The binder covers a helix on its target, a MarR family transcriptional regulator from Alphaproteobacteria, and the exposed edge of a neighboring strand. All structures and binding outcomes here come from computer prediction rather than experiment.

Target: MTKVDVHVAEPFSASRRRILDALAQSDAGETVDEFHIVFPDWTTLASVMTPSRLTLLRHLHAHPGSSVADLARGLKRDDTRVQEDVEALTAAGLIDRDDFGLSAAYSEIRASIAL

Starting binder: MRKKRREVDLDFFFPIDDDSEESREIRREQLRLLNAALDIIEENPELAIESIIIVRDPEHGGLLIRIRVAFEVEE

Modelled complex:
């Protein structure tokens, strides 16, 4: 079970600490199993992680190796719109692409939003 | 005069399931480059951070750190 934490509106020093802590764990020979995505504000998070994109992630998590065409068919959505969602989620680190196809490896996304 | 927003992804890859000397050298060089990038970002407040990701590297089974930076250029 692999989790990713989403952080919103945290100071840069906190983000820098997260990066350095992850690398220090790796250098110490520890298993790195804490993954993070940081957005500067809620608007940025909401533009990347839309409800339809979360539905797509859930579907892809259950069907690793899917193509964009497979996703569009399974979700009953337009290929072009699915391609756009896949590109955005890949850029955000939530979708992986390899020779086998697309996958969404994280089983849980946790969110922390500073006020 | 209009300004155009541009984005750049700064990607840093760290092998973490491989304890070879080659992997250690890669980690050292990537860390040096990452620290330089972080210093530049802190020194230049006009660079807006759009996202930072610390995730699994899908190609090599290690760690990917991506910093997406936005800035405006005049056109």
């Amino acid at each position: 079970m692999t989790k990713v934490d989403v952080h919103v509106a945290e100071p840069f020093s906190a983000s820098r600490r997260r990066i350095l802590d992850a690398l220090a764990q790796s250098d110490a020979g520890e298993t790195v199993d804490e993954f993070h995505i940081v957005f500067p504000d809620w608007t940025t998070l909401a533009s990347v992680m839309t409800p339809s994109r979360l539905t797509l992630l859930r579907h892809l998590h259950a069907h690793p190796g899917s193509s964009v065409a497979d996703l569009a068919r399974g979700l009953k959505r337009d290929d072009t719109r699915v391609q756009e969602d896949v590109e955005a989620l890949t850029a955000a680190g939530l979708i992986d692409r390899d020779d086998f196809g697309l996958s969404a490896a994280y089983s849980e996304i946790r969110a922390s939003i500073a006020l | 005069m209009r300004k155009k927003r541009r984005e750049v992804d700064l990607d840093f890859f760290f092998p973490i399931d491989d304890d070879s000397e080659e992997s250690r050298e890669i980690r050292r060089e990537q860390l040096r480059l990452l620290n330089a990038a972080l210093d530049i970002i802190e020194e230049n407040p006009e660079l807006a951070i759009e996202s930072i990701i610390i995730v699994r590297d899908p190609e090599h089974g290690g760690l990917l750190i991506r910093i997406r930076v936005a800035f405006e250029v005049e056109e």

At the start, the binder's first helix meets the target's Phe12 and Arg16. Its second strand runs alongside the target's His36 and Val38, and its third reaches the target's Ile19 and Leu23. Every substitution below is made in the binder, on the best design so far, and each mutant is compared with that design.

Changing arginine 56 to isoleucine and leucine 63 to phenylalanine is predicted to impair binding greatly. Position 56, in the second strand, still meets the target's Phe35. In the third strand, the new ring keeps the target's Leu23 but trades Ala22 for Ser26, perhaps fitting less snugly.

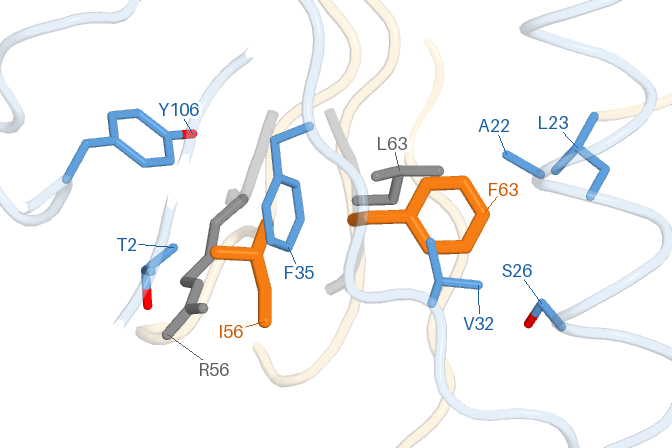
Leucine 63 to phenylalanine and arginine 56 to isoleucine near target Ala22, Leu23, Ser26 and Phe35, with old side chains gray, new ones orange and target residues blue. These views use one predicted model apiece and draw its polar contacts as dashes; the description keeps to bonds found in a majority of the models.

Isoleucine 53 to threonine with isoleucine 54 to tryptophan, both in the second strand, is predicted to impair binding sharply. Threonine retains the target's Ala92, and tryptophan keeps the backbone hydrogen bond to its His36. However, the binder's Trp54 and Ile52 both lose the target's Ile19, suggesting that the bulky ring disturbs nonpolar packing.

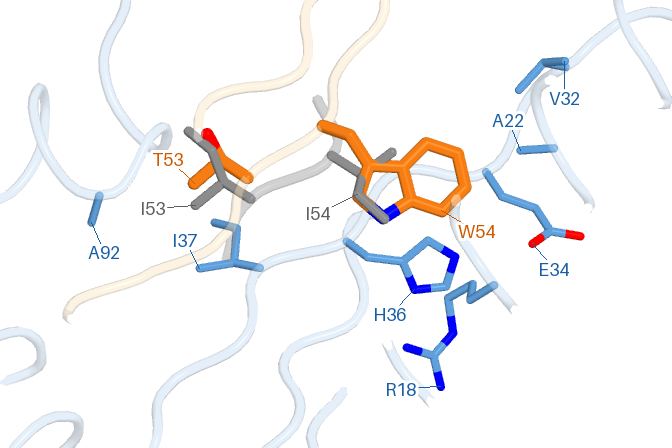
Isoleucine 54 to tryptophan and isoleucine 53 to threonine beside target Arg18, Ala22, His36 and Ala92.

The mutant combining isoleucine 53 to valine and valine 55 to glutamate is predicted to bind far more weakly. It cannot be placed reliably on the target. The binder's Val55 lay at the fringe of the target's Phe35 and His36, where a charge may be hard to accommodate.

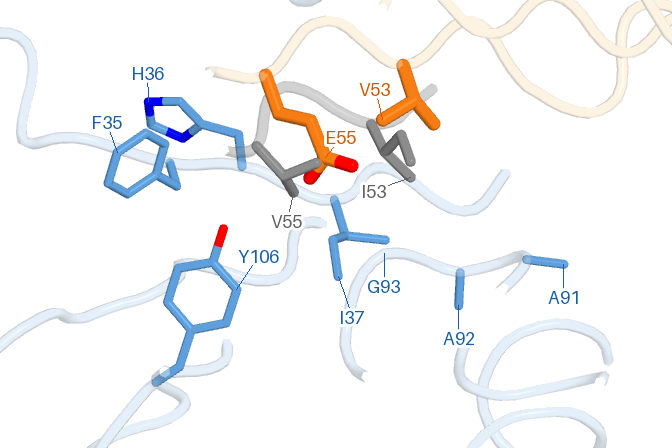
Isoleucine 53 to valine and valine 55 to glutamate, overlaid on the earlier pose near target Phe35, His36 and Ala92.

Aspartate 39 to glutamate with arginine 68 to tyrosine leaves predicted binding about the same. The longer acid in the binder's helix gives up the salt bridge to the target's Arg16, so that bridge appears dispensable here. Position 68 only grazes the target's Ala91 either way. Neither substitution is kept.

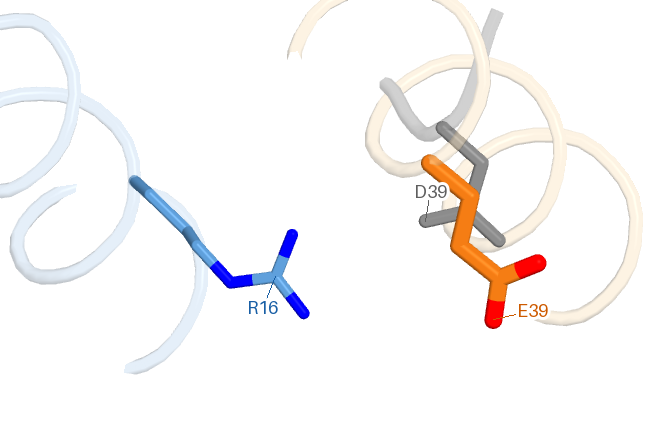
Aspartate 39 to glutamate beside target Arg16.

Isoleucine 54 to phenylalanine and valine 55 to methionine together are predicted to impair binding severely. The ring adds the target's Ala22 and Phe35 to its contacts, while methionine remains peripheral and the binder's Ile52 loses the target's Phe12. A larger side chain can touch more while possibly unseating its neighbors.

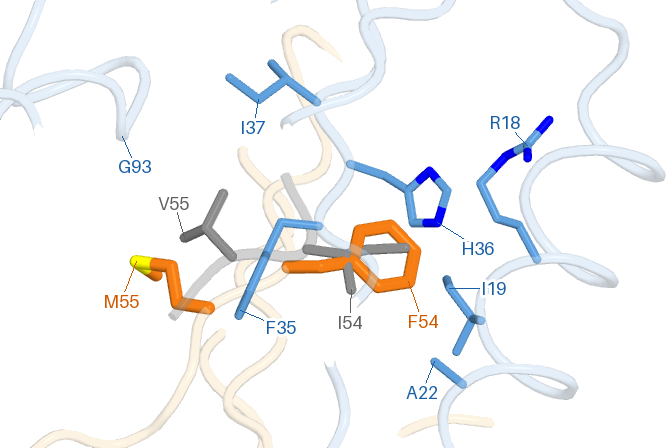
Isoleucine 54 to phenylalanine and valine 55 to methionine among target Arg18, Ile19, Ala22 and Phe35.

With aspartate 39 to glycine and isoleucine 65 to arginine, predicted binding falls steeply, and no dependable arrangement emerges. Glycine removes the acid facing the target's Arg16. Arginine puts a charge where the binder's third strand met the target's nonpolar Ile19 and Leu23, a likely mismatch.

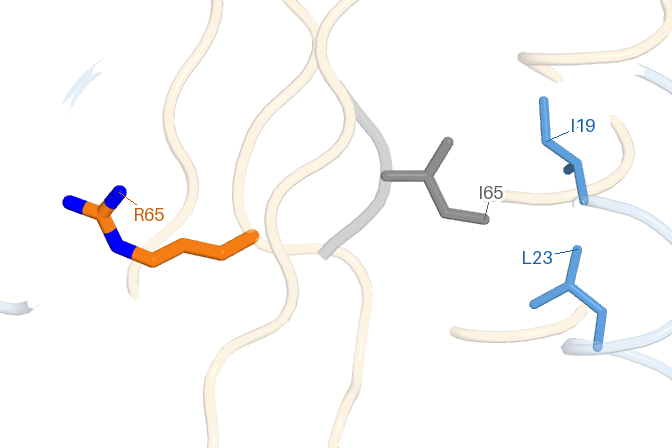
Isoleucine 65 to arginine, overlaid on the earlier pose by target Ile19 and Leu23.

Isoleucine 16 to glycine plus histidine 60 to proline is predicted to impair binding heavily, leaving the binder's placement uncertain. Neither loop residue had a persistent target contact, so contacts offer no explanation. Glycine loosens a backbone and proline constrains it, which might alter the binder's own shape.

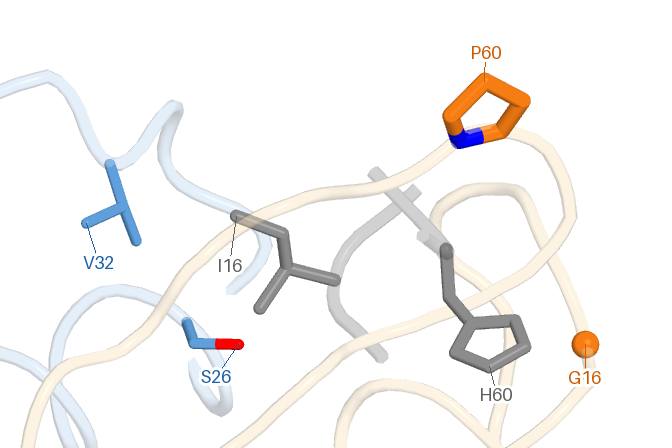
Histidine 60 to proline and isoleucine 16 to glycine, overlaid on the earlier pose near target Ser26 and Val32.

Changing glutamate 42 to leucine and isoleucine 54 to leucine is predicted to impair binding greatly. Position 42, in the helix, keeps the target's Phe12 but loses its salt bridge to Arg16. The binder's Leu54 preserves the backbone bond yet loses its side-chain packing against the target's Arg18, Ile19 and His36. Either loss could matter.

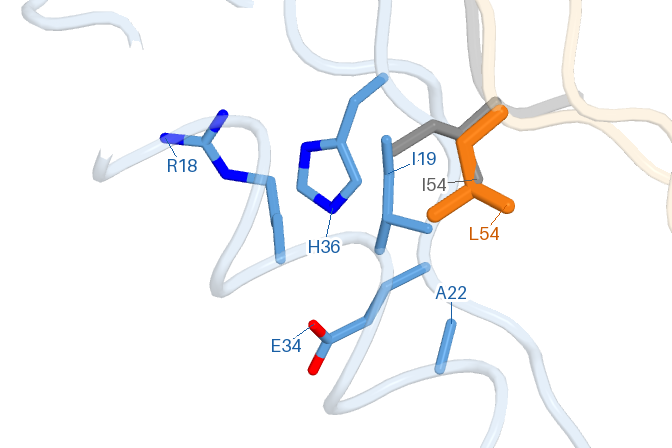
Isoleucine 54 to leucine near target Arg18, Ile19 and His36.

Arginine 27 to leucine with aspartate 39 to glycine gives a large predicted drop in binding. Position 27 only brushes the target's Asp27, before and after, while glycine abandons the salt bridge to its Arg16. Since the glutamate mutant tolerated losing that bridge, glycine's tendency to destabilize helices, or the lost charges, may be responsible.

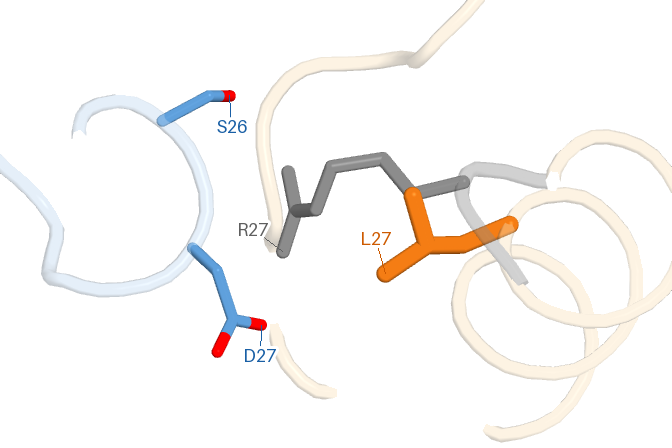
Arginine 27 to leucine beside target Ser26 and Asp27.

Isoleucine 16 to valine and leucine 38 to tyrosine are together predicted to impair binding. Valine merely skims the target's Ser26. Tyrosine, in the helix, keeps the target's Phe12 and Arg16, reaches Ile19 and hydrogen bonds to Ser15 and the Arg16 backbone. Meanwhile the binder's Ile52 and Ile65 lose the target's Ile19 and Leu23, respectively, which may outweigh those gains.

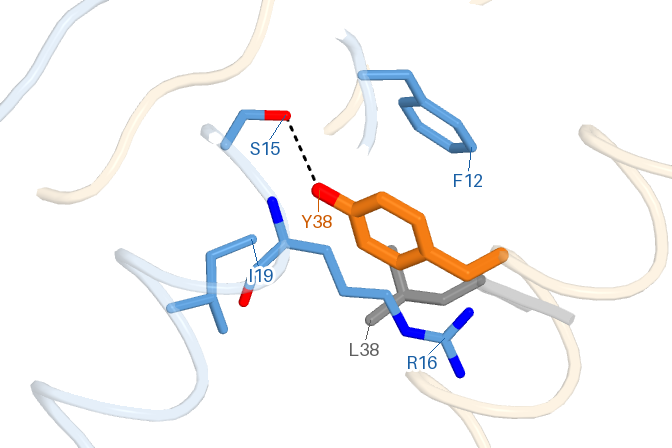
Leucine 38 to tyrosine among target Phe12, Ser15, Arg16 and Ile19.

Leucine 34 to phenylalanine with serine 51 to leucine makes little difference to predicted binding. The ring settles against the target's Ile19, Leu20 and Leu23, and the binder's Leu51 adds the target's Ala92. However, the binder's Asp17 now approaches the target's Asp27, and repulsion may offset the extra packing. The starting design stays.

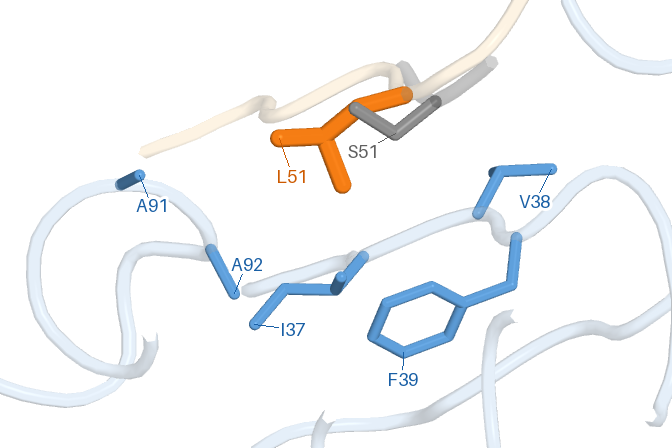
Serine 51 to leucine near target Phe39 and Ala92.

Isoleucine 41 to leucine with isoleucine 53 to leucine is predicted to improve binding. Position 41, in the helix, still meets the target's Phe12, while position 53 leaves its Ala92 and the binder's Ile52 loses Phe12. These contacts do not explain the gain, and neither substitution can be credited alone. Both are carried forward in the new best design so far.

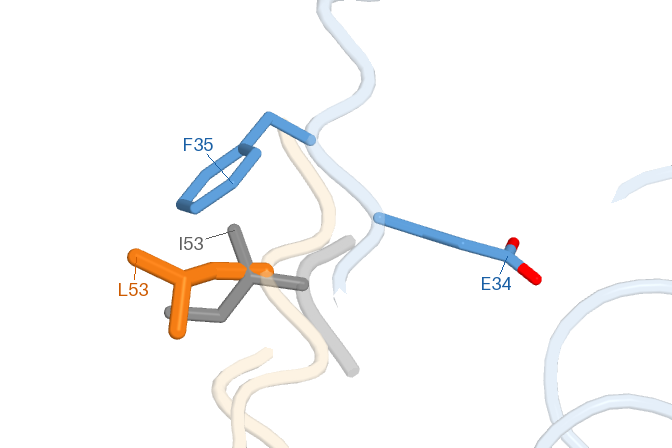
Isoleucine 53 to leucine near target Glu34 and Phe35, with the old binder overlaid on the new pose.

Aspartate 39 to glutamine plus isoleucine 65 to lysine is predicted to impair binding severely. The binder shifts, and both its Asp39 and Glu42 salt bridges to the target's Arg16 disappear. Lysine loses the target's Ile19, again suggesting that a charge suits position 65 poorly.

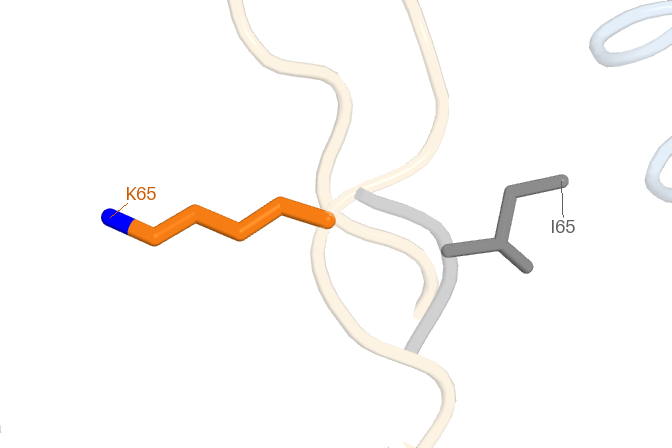
Isoleucine 65 to lysine, with the old binder overlaid on the new pose.

Returning leucine 53 to isoleucine while changing leucine 63 to tryptophan weakens predicted binding greatly. Isoleucine meets the target's Ile37 and Ala92, while tryptophan leaves its Leu23 for Val32. As with phenylalanine, a ring at position 63 may fit poorly, though the reversal could also contribute.

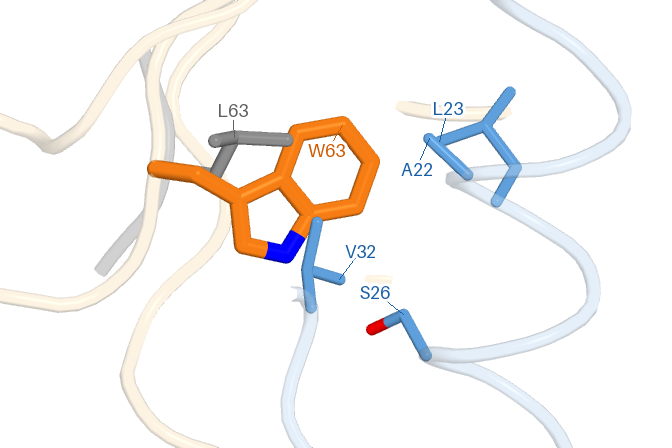
Leucine 63 to tryptophan near target Leu23 and Val32, with the old binder overlaid on the new pose.

Isoleucine 52 to valine with leucine 63 to methionine is predicted to impair binding sharply. Valine keeps the target's Ile19 and gains packing and a backbone bond with Val38. Methionine keeps the target's Leu23 and adds Ala22. Nothing in these contacts accounts for the decline.

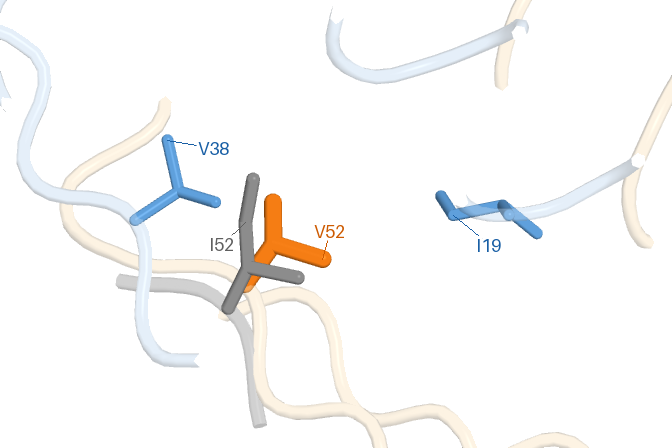
Isoleucine 52 to valine by target Ile19 and Val38, with the old binder overlaid on the new pose.

The mutant with leucine 33 to lysine and isoleucine 40 to phenylalanine is predicted to improve binding. Neither helix position holds a lasting target contact before or after, although the binder's Ser51 gains the target's Phe35. The benefit is presumably indirect, perhaps through how the helix sits within the binder. Both substitutions join the best design so far.

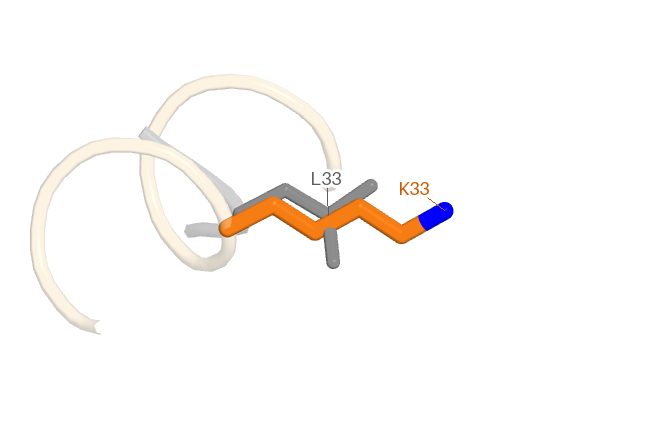
Leucine 33 to lysine, with no target residue close enough to be drawn.

Isoleucine 16 to asparagine and glutamate 50 to isoleucine leave predicted binding essentially unchanged. The loop loses only a faint touch on the target's Ser26. Position 50 keeps its hydrogen bond to the target's Val38, a backbone interaction that either residue can make. Neither substitution is retained.

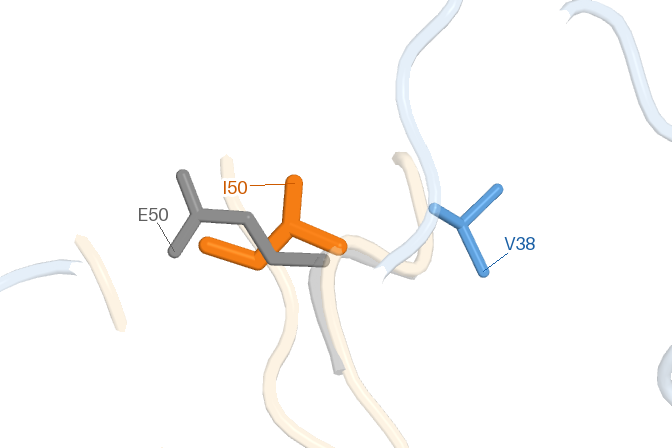
Glutamate 50 to isoleucine beside target Val38.

Leucine 38 to aspartate with isoleucine 49 to leucine is predicted to impair binding greatly. Aspartate forms a salt bridge with the target's Arg16 but loses Leu20, and position 49 leaves the target's Phe12. The binder shifts, and its Asp39 loses Arg16. A new charge pair seems a poor exchange for nonpolar packing here.

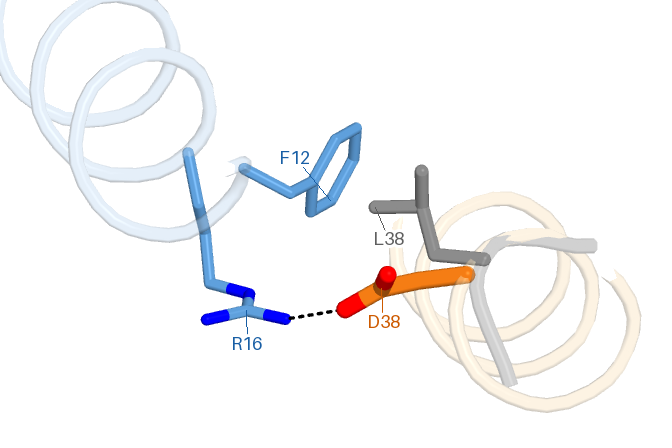
Leucine 38 to aspartate near target Phe12 and Arg16, with the old binder overlaid on the new pose.

The best design overall carries Lys33, Phe40, Leu41 and Leu53. It is predicted to bind far better than the start, with a confidently modelled interface.

Final binder: MRKKRREVDLDFFFPIDDDSEESREIRREQLRKLNAALDFLEENPELAIESILIVRDPEHGGLLIRIRVAFEVEE

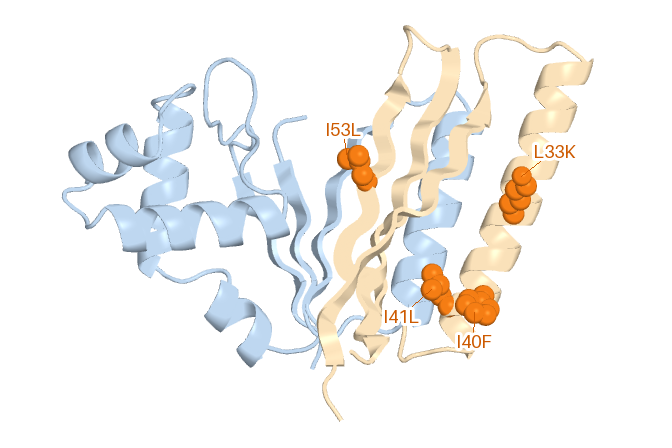
The final complex, with the target pale blue, the binder pale orange and side chains that differ from the start as orange spheres.

The predictions favor a binder that covers the target's helix with nonpolar side chains while pairing with its strand. The binder's Leu38, Leu41 and Ile49 gather around the target's Phe12. Its Leu34, Ile52, Ile65 and Ile67 cover the target's Ile19, and its Phe14, Leu63 and Ile65 cover Leu23. The binder's acidic Asp39 and Glu42 complement the target's Arg16.

Along the strand, the binder's Glu50, Ile52 and Ile54 form backbone hydrogen bonds with the target's Val38, His36 and Glu34, respectively. This pairing lies two residues along from the starting one and places the binder's Ser51 and Leu53 against the target's Phe35.

Because substitutions came in pairs, individual preferences remain inferences. The predictions favor keeping leucine at binder positions 38 and 63, isoleucine at 52, 54 and 65, and acids at 39 and 42. They argue against rings at 38, 54 and 63, charges at 38, 55 and 65, and glycine at 39, even where a substitution offers extra contacts.